# Mutational analysis of a nanobody designed against ribosomal protein uL23

The nanobody covers a surface of bacterial large ribosomal subunit protein uL23 made up of two helical segments, a patch of strands and loops, and the C-terminal tail. All effects on binding described here are predicted by computation, and none has been measured in a laboratory.

Target sequence: MSGFSQERLMQVLLAPQISEKATYVADKNEQVVFKVASTATKPEVKAAVELLFKVEVKSVQIANVKGKVKRFGKMTGRRKDWKKAFVCLKPGQEINFAAGE

Starting nanobody: EVQLVESGGGVVQPGGSLRLSCAASGFTISKSLMYWYRQAAGIERELIASINDRGAIYYVDSVKGRFTISRDNSENTMYLQMNSLRAEDTGLYYCARLVVIPSSDDGGFGLLKLYWGQGTLVTVSS

Folding the sequences together gives this model.
């Protein structure tokens, strides 16, 4: 069941969503959102979060997100579509990200 | 300025022991996600052990029972005690710290980044 290679799992999680905790709706659940590899599956995301952060994951939901329209001077372009994962941790679990410079 | 300095590598016979140190400056080890990686010649770096800010520990199966990760908060230093060393343990050992760097282009998403030390060489040979 935990047969995913370490190399694969280290490539699954790309970026956490950084949000202020002053306002929140998750009074029932601890939830962390990640940008993930476009080929990522729910089991891979769960395993990667548990491997990298050594926490227990309750559930994972994945959404495809359309890329934003962005201006380049007088022209507009569109960023690549991407995948995000909503990771719910078991009660009492949390992930604390250290800020880089 | 953030720095990670590994030390304690050397040449040891099979079955021997070494203790690696990762001295940190510019951040607090006990509040960080910290990792040990190793790299044998011609192979990509391999995660072998980790300790999170709450003290939860991971080991890859190949070192479980032989290696012990720990930290000393008063010295801001992480350690890797390596026992029962084998020839396949030969390689360059790195400590690493996981951080999140803000990105202006991603609507509140950061970028996961590992800061690496320069590594300390471990050679297990008869």
């Amino acid at each position: 069941m935990s047969g995913f290679s370490q190399e694969r799992l280290m490539q699954v999680l790309l970026a956490p969503q950084i949000s202020e905790k002053a306002t929140y709706v998750a009074d029932k659940n601890e939830q962390v959102v990640f940008k993930v590899a476009s080929t990522a599956t729910k089991p891979e995301v769960k395993a990667a979060v548990e491997l990298l952060f050594k926490v227990e994951v309750k559930s994972v939901q994945i959404a495809n997100v359309k890329g934003k329209v962005k201006r380049f001077g007088k022209m507009t372009g569109r960023r690549k579509d991407w995948k995000k994962a909503f990771v719910c941790l078991k009660p009492g679990q949390e992930i604390n990200f250290a800020a880089g410079e | 300025e953030v720095q990670l300095v590994e030390s304690g590598g050397g040449v040891v016979q099979p079955g021997g022991s070494l203790r690696l140190s990762c001295a940190a400056s510019g951040f607090t080890i006990s509040k960080s996600l910290m990792y040990w990686y190793r790299q044998a010649a011609g192979i990509e770096r391999e995660l072998i052990a980790s300790i999170n800010d709450r003290g939860a520990i991971y080991y890859v199966d190949s070192v479980k029972g032989r290696f012990t990760i720990s930290r000393d908060n008063s010295e801001n230093t992480m350690y890797l005690q390596m026992n029962s060393l084998r020839a396949e343990d030969t390689g360059l050992y790195y400590c690493a710290r996981l951080v999140v760097i803000p990105s202006s282009d991603d609507g509140g998403f950061g970028l996961l980044k590992l800061y690496w030390g320069q590594g300390t060489l471990v050679t297990v040979s008869s």

Numbering runs sequentially along each chain and follows no antibody scheme. Each nanobody mutant is compared with the parent sequence, the best design up to that point, which changes only where stated.

## 1. V100L and L112Y

In CDR3, V100 rests against target P16, I18 and F97 and pairs with the tail's backbone, while L112 meets target L13, P16 and F97. The mutant ranks far lower. No reliable binding mode emerges, suggesting that this shared hydrophobic site cannot accommodate both larger side chains.

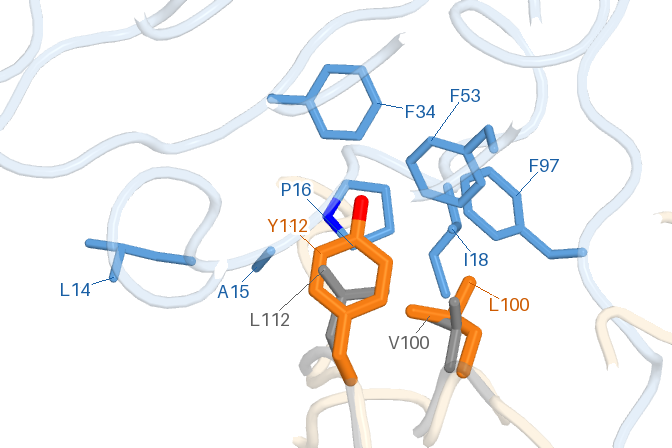
V100L and L112Y are shown near target P16, I18 and F97, with old side chains gray, new ones orange and target residues blue. Throughout, dashed lines are the polar contacts of just the one model drawn; the text follows the consensus of the predictions, so the two can differ.

## 2. I57L and G107Y

I57 in CDR2 only grazes target K54, as G107 in CDR3 does target Q17. The ranking is essentially unchanged. Y107 lies against target W82 and hydrogen-bonds to target Q17 through its backbone, but these contacts apparently add little.

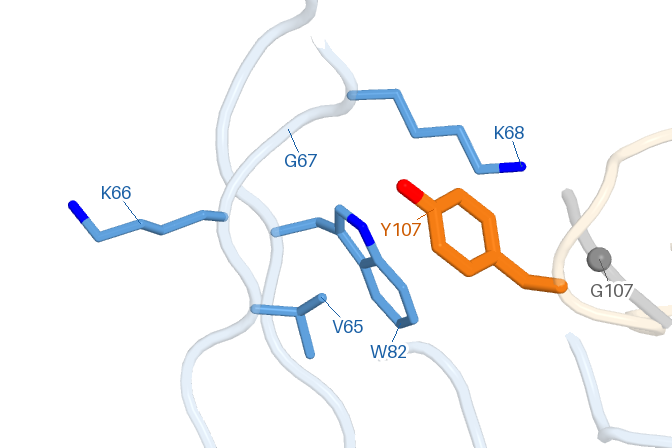
G107Y is shown with target K68 and W82.

## 3. Y58I, V100S and F109S

Y58 in CDR2 contacts target L51 and K54, V100 occupies its hydrophobic site, and F109 in CDR3 spans target A15–Q17, V33–K35 and W82. The mutations are predicted to impair binding severely. The complex becomes uncertain, plausibly because the small, polar serines remove nonpolar anchors.

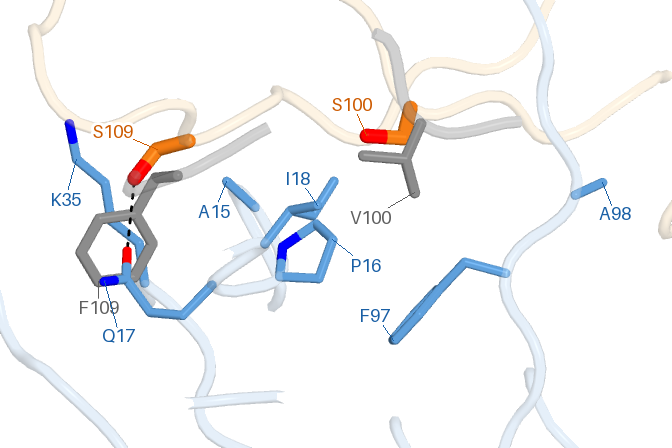
V100S and F109S appear with target P16, I18, K35 and F97.

## 4. R54L, Y58R and L98F

R54 in CDR2 brushes target E94, Y58 lies against target L51 and K54, and L98 in CDR3 meets target L52 and F53. This mutant greatly underperforms in silico. Its placement is unreliable, so repulsion from target K54 and crowding by the phenylalanine remain conjectures.

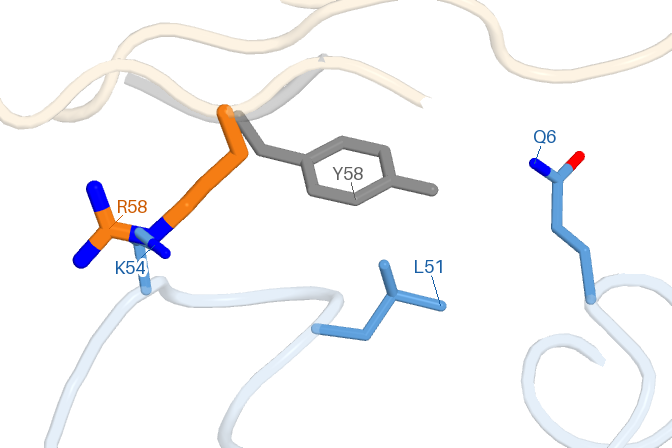
Y58R is laid onto the parent's pose beside target Q6, L51 and K54.

## 5. D105P, G107D and G108P

Within CDR3, D105 has no stable partner, G107 skims target Q17, and G108 shares a backbone hydrogen bond with target I18. The mutant ranks about level with the parent sequence. P108 keeps that bond and contacts target Q17, so the loop's shape seems compatible with proline.

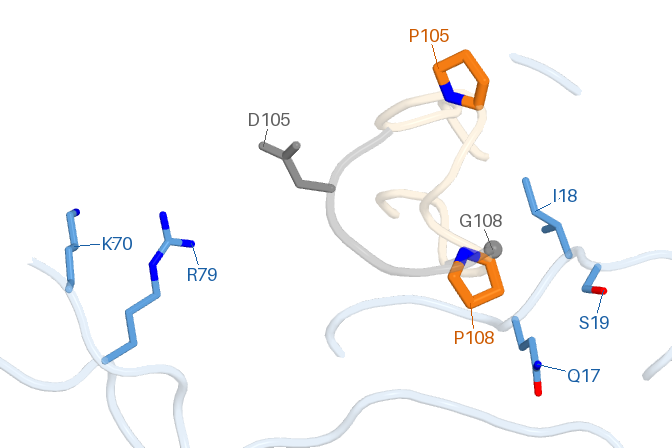
D105P and G108P appear with target Q17, I18, K70 and R79.

## 6. L33N and L111P

L33 in CDR1 sits against target F53, while L111 in CDR3 lightly touches target L14 and A15. The pair is predicted to improve binding and enters the parent sequence. N33 only grazes target F53 and N96, and P111 remains peripheral, but binder R54, V99 and I101 gain contacts along the tail. Proline may preorganize CDR3, although neither mutation is tested alone.

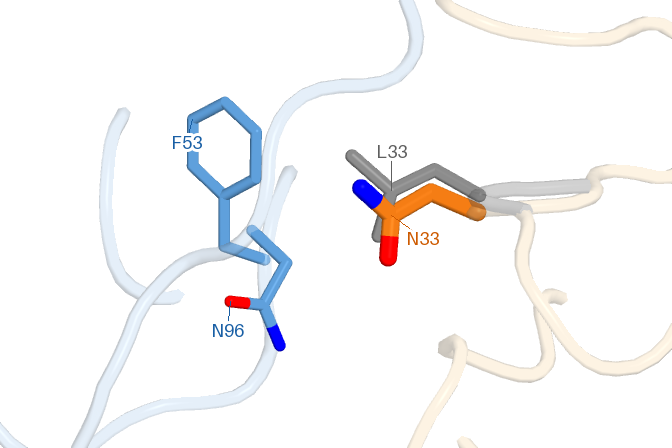
L33N is shown with target F53 and N96.

## 7. Y35L and D106S

Y35 in CDR1 touches target L52 and hydrogen-bonds to its backbone, whereas D106 in CDR3 has no steady contact in this parent. The mutant ranks far lower and has no dependable pose. Loss of the tyrosine is the likelier cause, since leucine's side chain cannot form that bond.

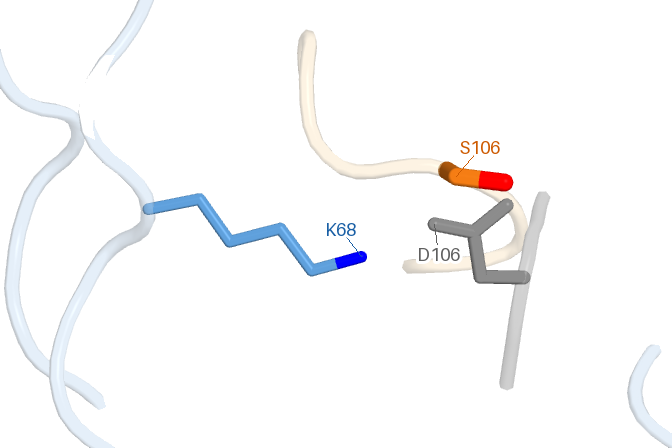
D106S is shown with target K68.

## 8. N33L, D53N and P102G

N33 grazes target F53 and N96, D53 in CDR2 hydrogen-bonds to target N96, and P102 in CDR3 brushes target G100. The combination underperforms in silico. L33 contacts target F53 and A98, but N53 loses the hydrogen bond, and binder N52, R54 and Y58 also shed contacts. A loosened CDR2 or a more flexible CDR3 could be responsible.

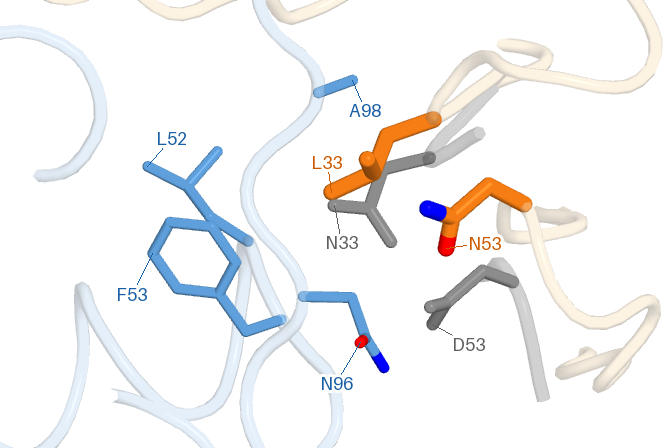
N33L and D53N appear with target F53, N96 and A98.

## 9. V100A and G107D

V100 contacts target P16, I18 and F97, and the G107 backbone now bonds to target Q17. These mutations are predicted to impair binding. A100 preserves the backbone pairing with the tail but no longer reaches target I18. That lost packing probably outweighs a new salt bridge from D107 to target K35.

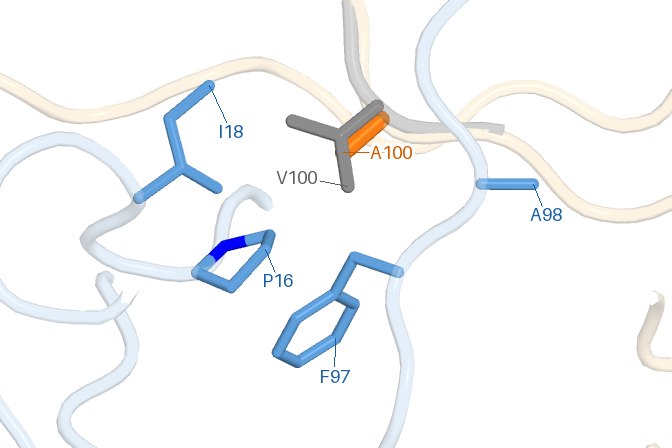
V100A is shown among target P16, I18, F97 and A98.

## 10. S104F and L114W

In CDR3, S104 lacks a consistent partner and L114 scarcely reaches target M10. The mutant outperforms the parent sequence in silico and replaces it. F104 lies against target I18 and W114 covers target M10 and L52, while framework Y37 and E44 gain contacts nearby. Either aromatic ring may help by burying nonpolar surface.

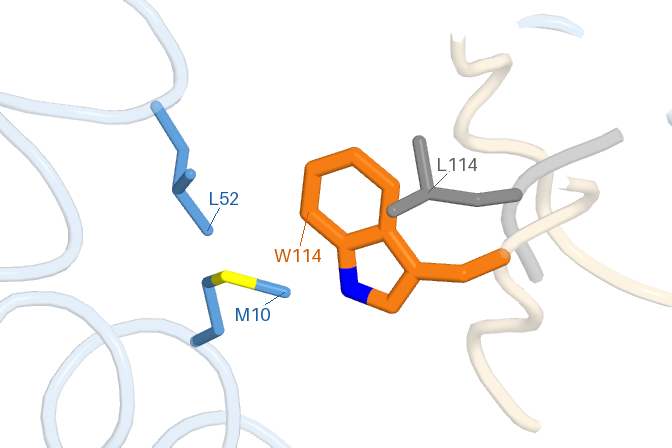
L114W is shown with target M10 and L52.

## 11. Y35T and F109L

Y35 bonds to the backbone of target L52, and F109 fills the site around target P16, V33 and W82. Predicted binding is sharply impaired, and no convincing complex forms. Threonine may be too short to make the bond, and leucine too small to replace the ring.

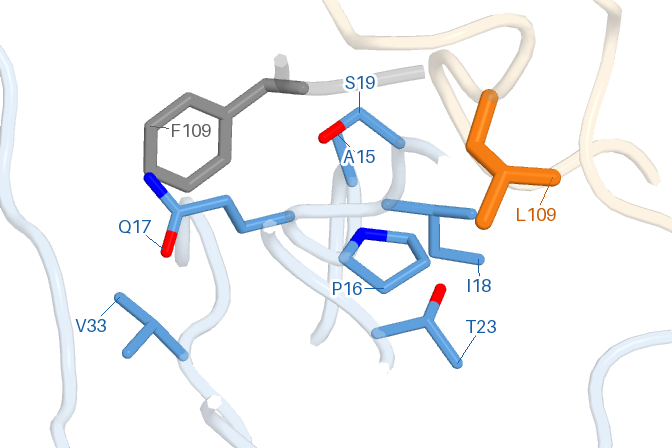
F109L is laid onto the parent's pose near target P16, Q17 and V33.

## 12. L98M and P102H

L98 contacts target F53, and P102 now rests on target G100 and E101. The mutant ranks far lower. M98 retains its partner, but H102 shifts to target I18 and A99, and binder N33 and V99 lose contacts with target N96 and A98. A disturbed tail may contribute, though these changes hardly explain so large a drop.

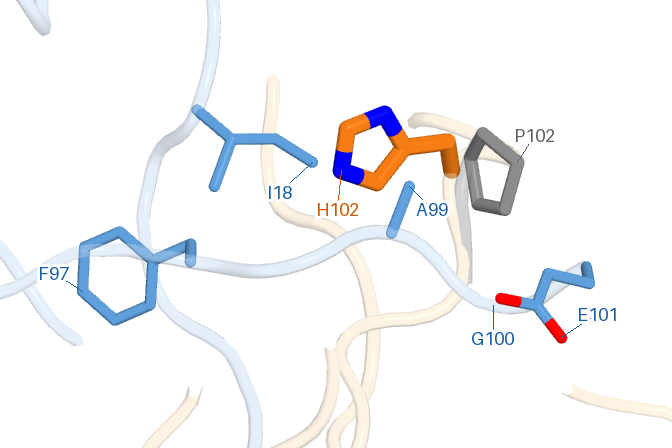
P102H appears with target I18, A99, G100 and E101.

## 13. S32N, D53N and I101L

S32 in CDR1 skims target A98, D53 now only grazes target N96, and I101 in CDR3 has no stable contact. This mutant ranks higher and becomes the parent sequence. N53 hydrogen-bonds to the backbone of target F97, while N32 and L101 touch the target lightly. Unlike aspartate, asparagine's side chain can donate a hydrogen bond, but D53N also occurs in the lower-ranked eighth mutant, so any benefit may depend on context.

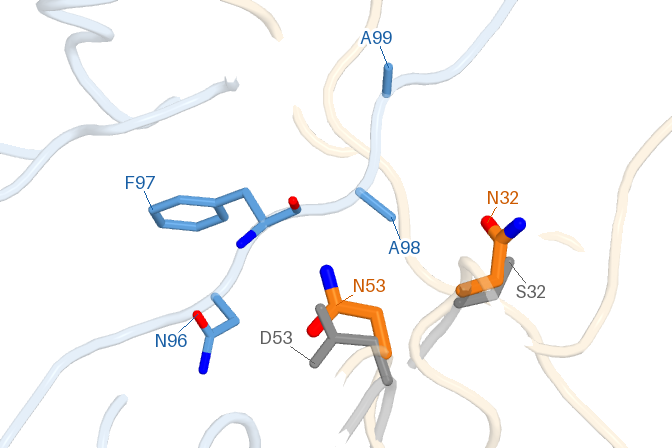
S32N and D53N appear beside target N96, F97, A98 and A99.

## 14. R54H and Y58D

R54 forms a salt bridge with target E94 and a hydrogen bond with target N96, while Y58 leans on target K54. Predicted binding is about the same. H54 keeps only packing against target N96, and D58 gains a salt bridge to target K54, so one ion pair may offset the loss of another.

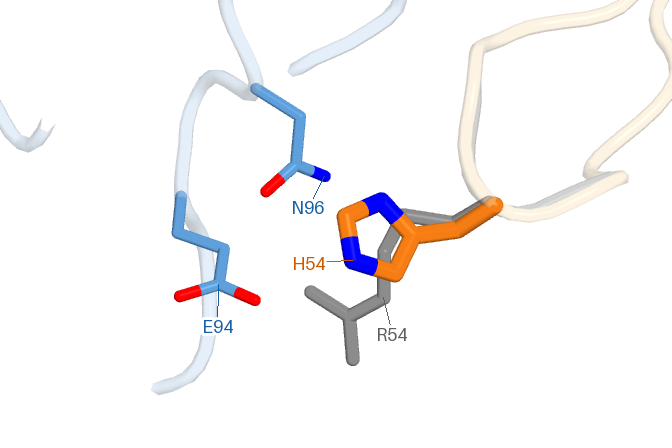
R54H is shown with target E94 and N96.

## 15. F27Y and P111G

F27 in CDR1 brushes target E101, and P111 skims target L14 and A15. The mutant underperforms in silico by a wide margin. Y27 has no steady partner and G111 keeps the light contacts, but binder V2, V99 and P102 lose packing on the tail. Glycine may loosen CDR3, consistent with a structural role for the proline.

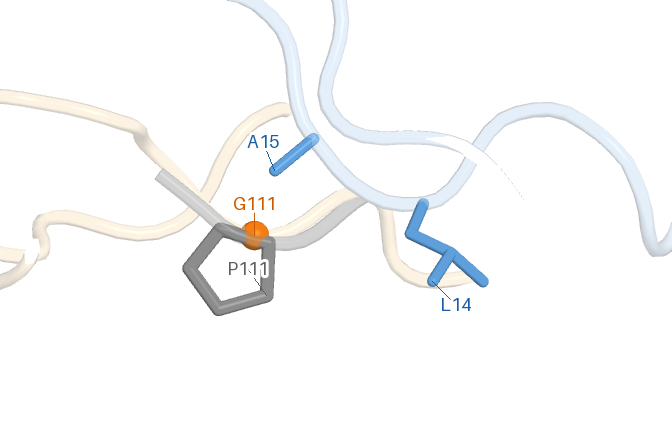
P111G is shown with target L14 and A15.

## 16. P102L, F104L and W114Y

P102 contacts target E101, F104 meets target I18, K21 and Y24, and W114 covers target M10 and L52. The combination ranks far lower. L102 adopts the backbone pairing and much of the packing previously made by V100, L104 moves toward the tail, and Y114 meets target K54. CDR3 thus appears to slip out of register.

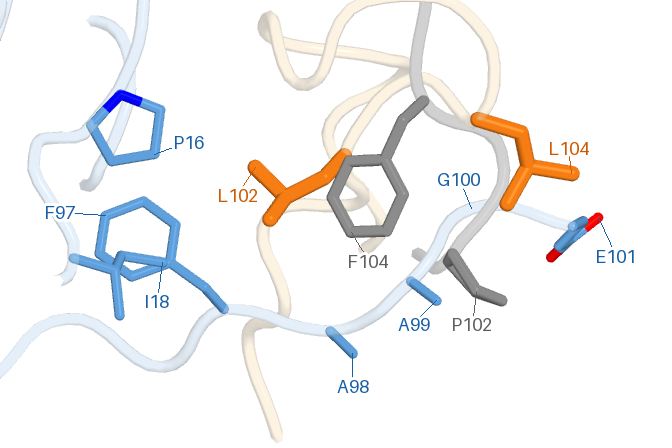
P102L and F104L appear near target P16, I18 and F97–E101, with the old binder laid onto the new pose.

## 17. L101D and G107D

L101 lightly touches target Y24, G100 and E101, and G107 bonds through its backbone to target Q17. The ranking hardly moves. D101 has no lasting contact and D107 preserves the bond, suggesting that neither side chain matters much here.

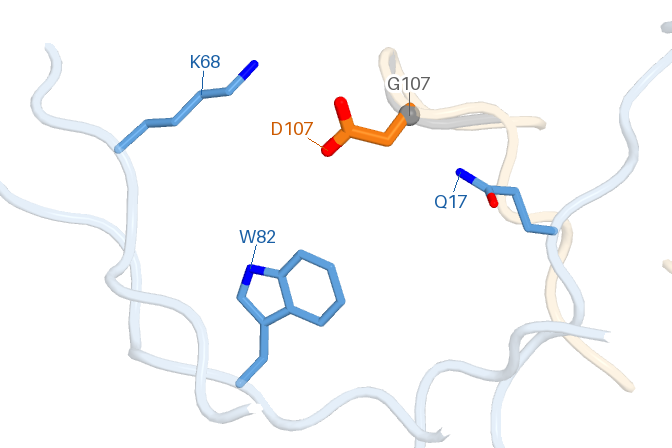
G107D is shown with target Q17, K68 and W82.

## The final design and the preferences of uL23

The best design is the thirteenth mutant, which carries S32N, L33N, D53N, I101L, S104F, L111P and L114W. It ranks far higher than the starting nanobody, and its interface is predicted with confidence.

Final sequence: EVQLVESGGGVVQPGGSLRLSCAASGFTISKNNMYWYRQAAGIERELIASINNRGAIYYVDSVKGRFTISRDNSENTMYLQMNSLRAEDTGLYYCARLVVLPSFDDGGFGPLKWYWGQGTLVTVSS

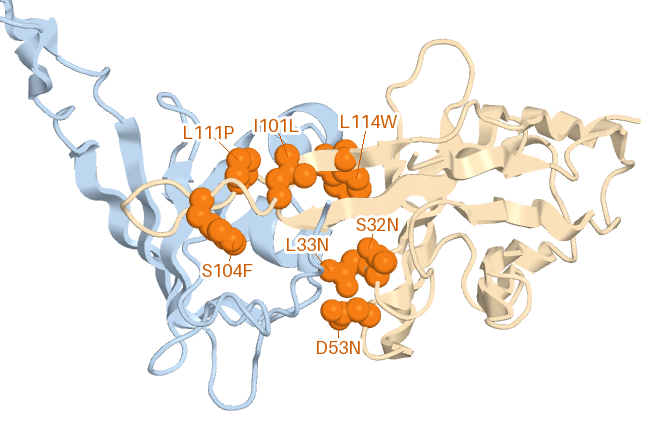
The final complex is shown with the target pale blue, the binder pale orange and the mutated side chains as orange spheres.

The predictions favor a CDR3 that pairs with the target backbone at L14, P16, I18, A98 and G100 while covering the neighboring nonpolar surface. On the binder, this means a compact valine at 100, phenylalanine at 109, leucines at 98 and 112, and large aromatics at 104 and 114, with prolines at 102 and 111 probably shaping the loop. Binder Y35, N33 and N53 supply polar groups for further bonds to the target backbone, whereas positions 57, 101, 105, 107 and 108 tolerate the substitutions tried.

Because every mutant combines changes, these individual roles remain inferences. The predictions nonetheless argue against resizing binder V100, removing the rings of Y35 or F109, or replacing either CDR3 proline.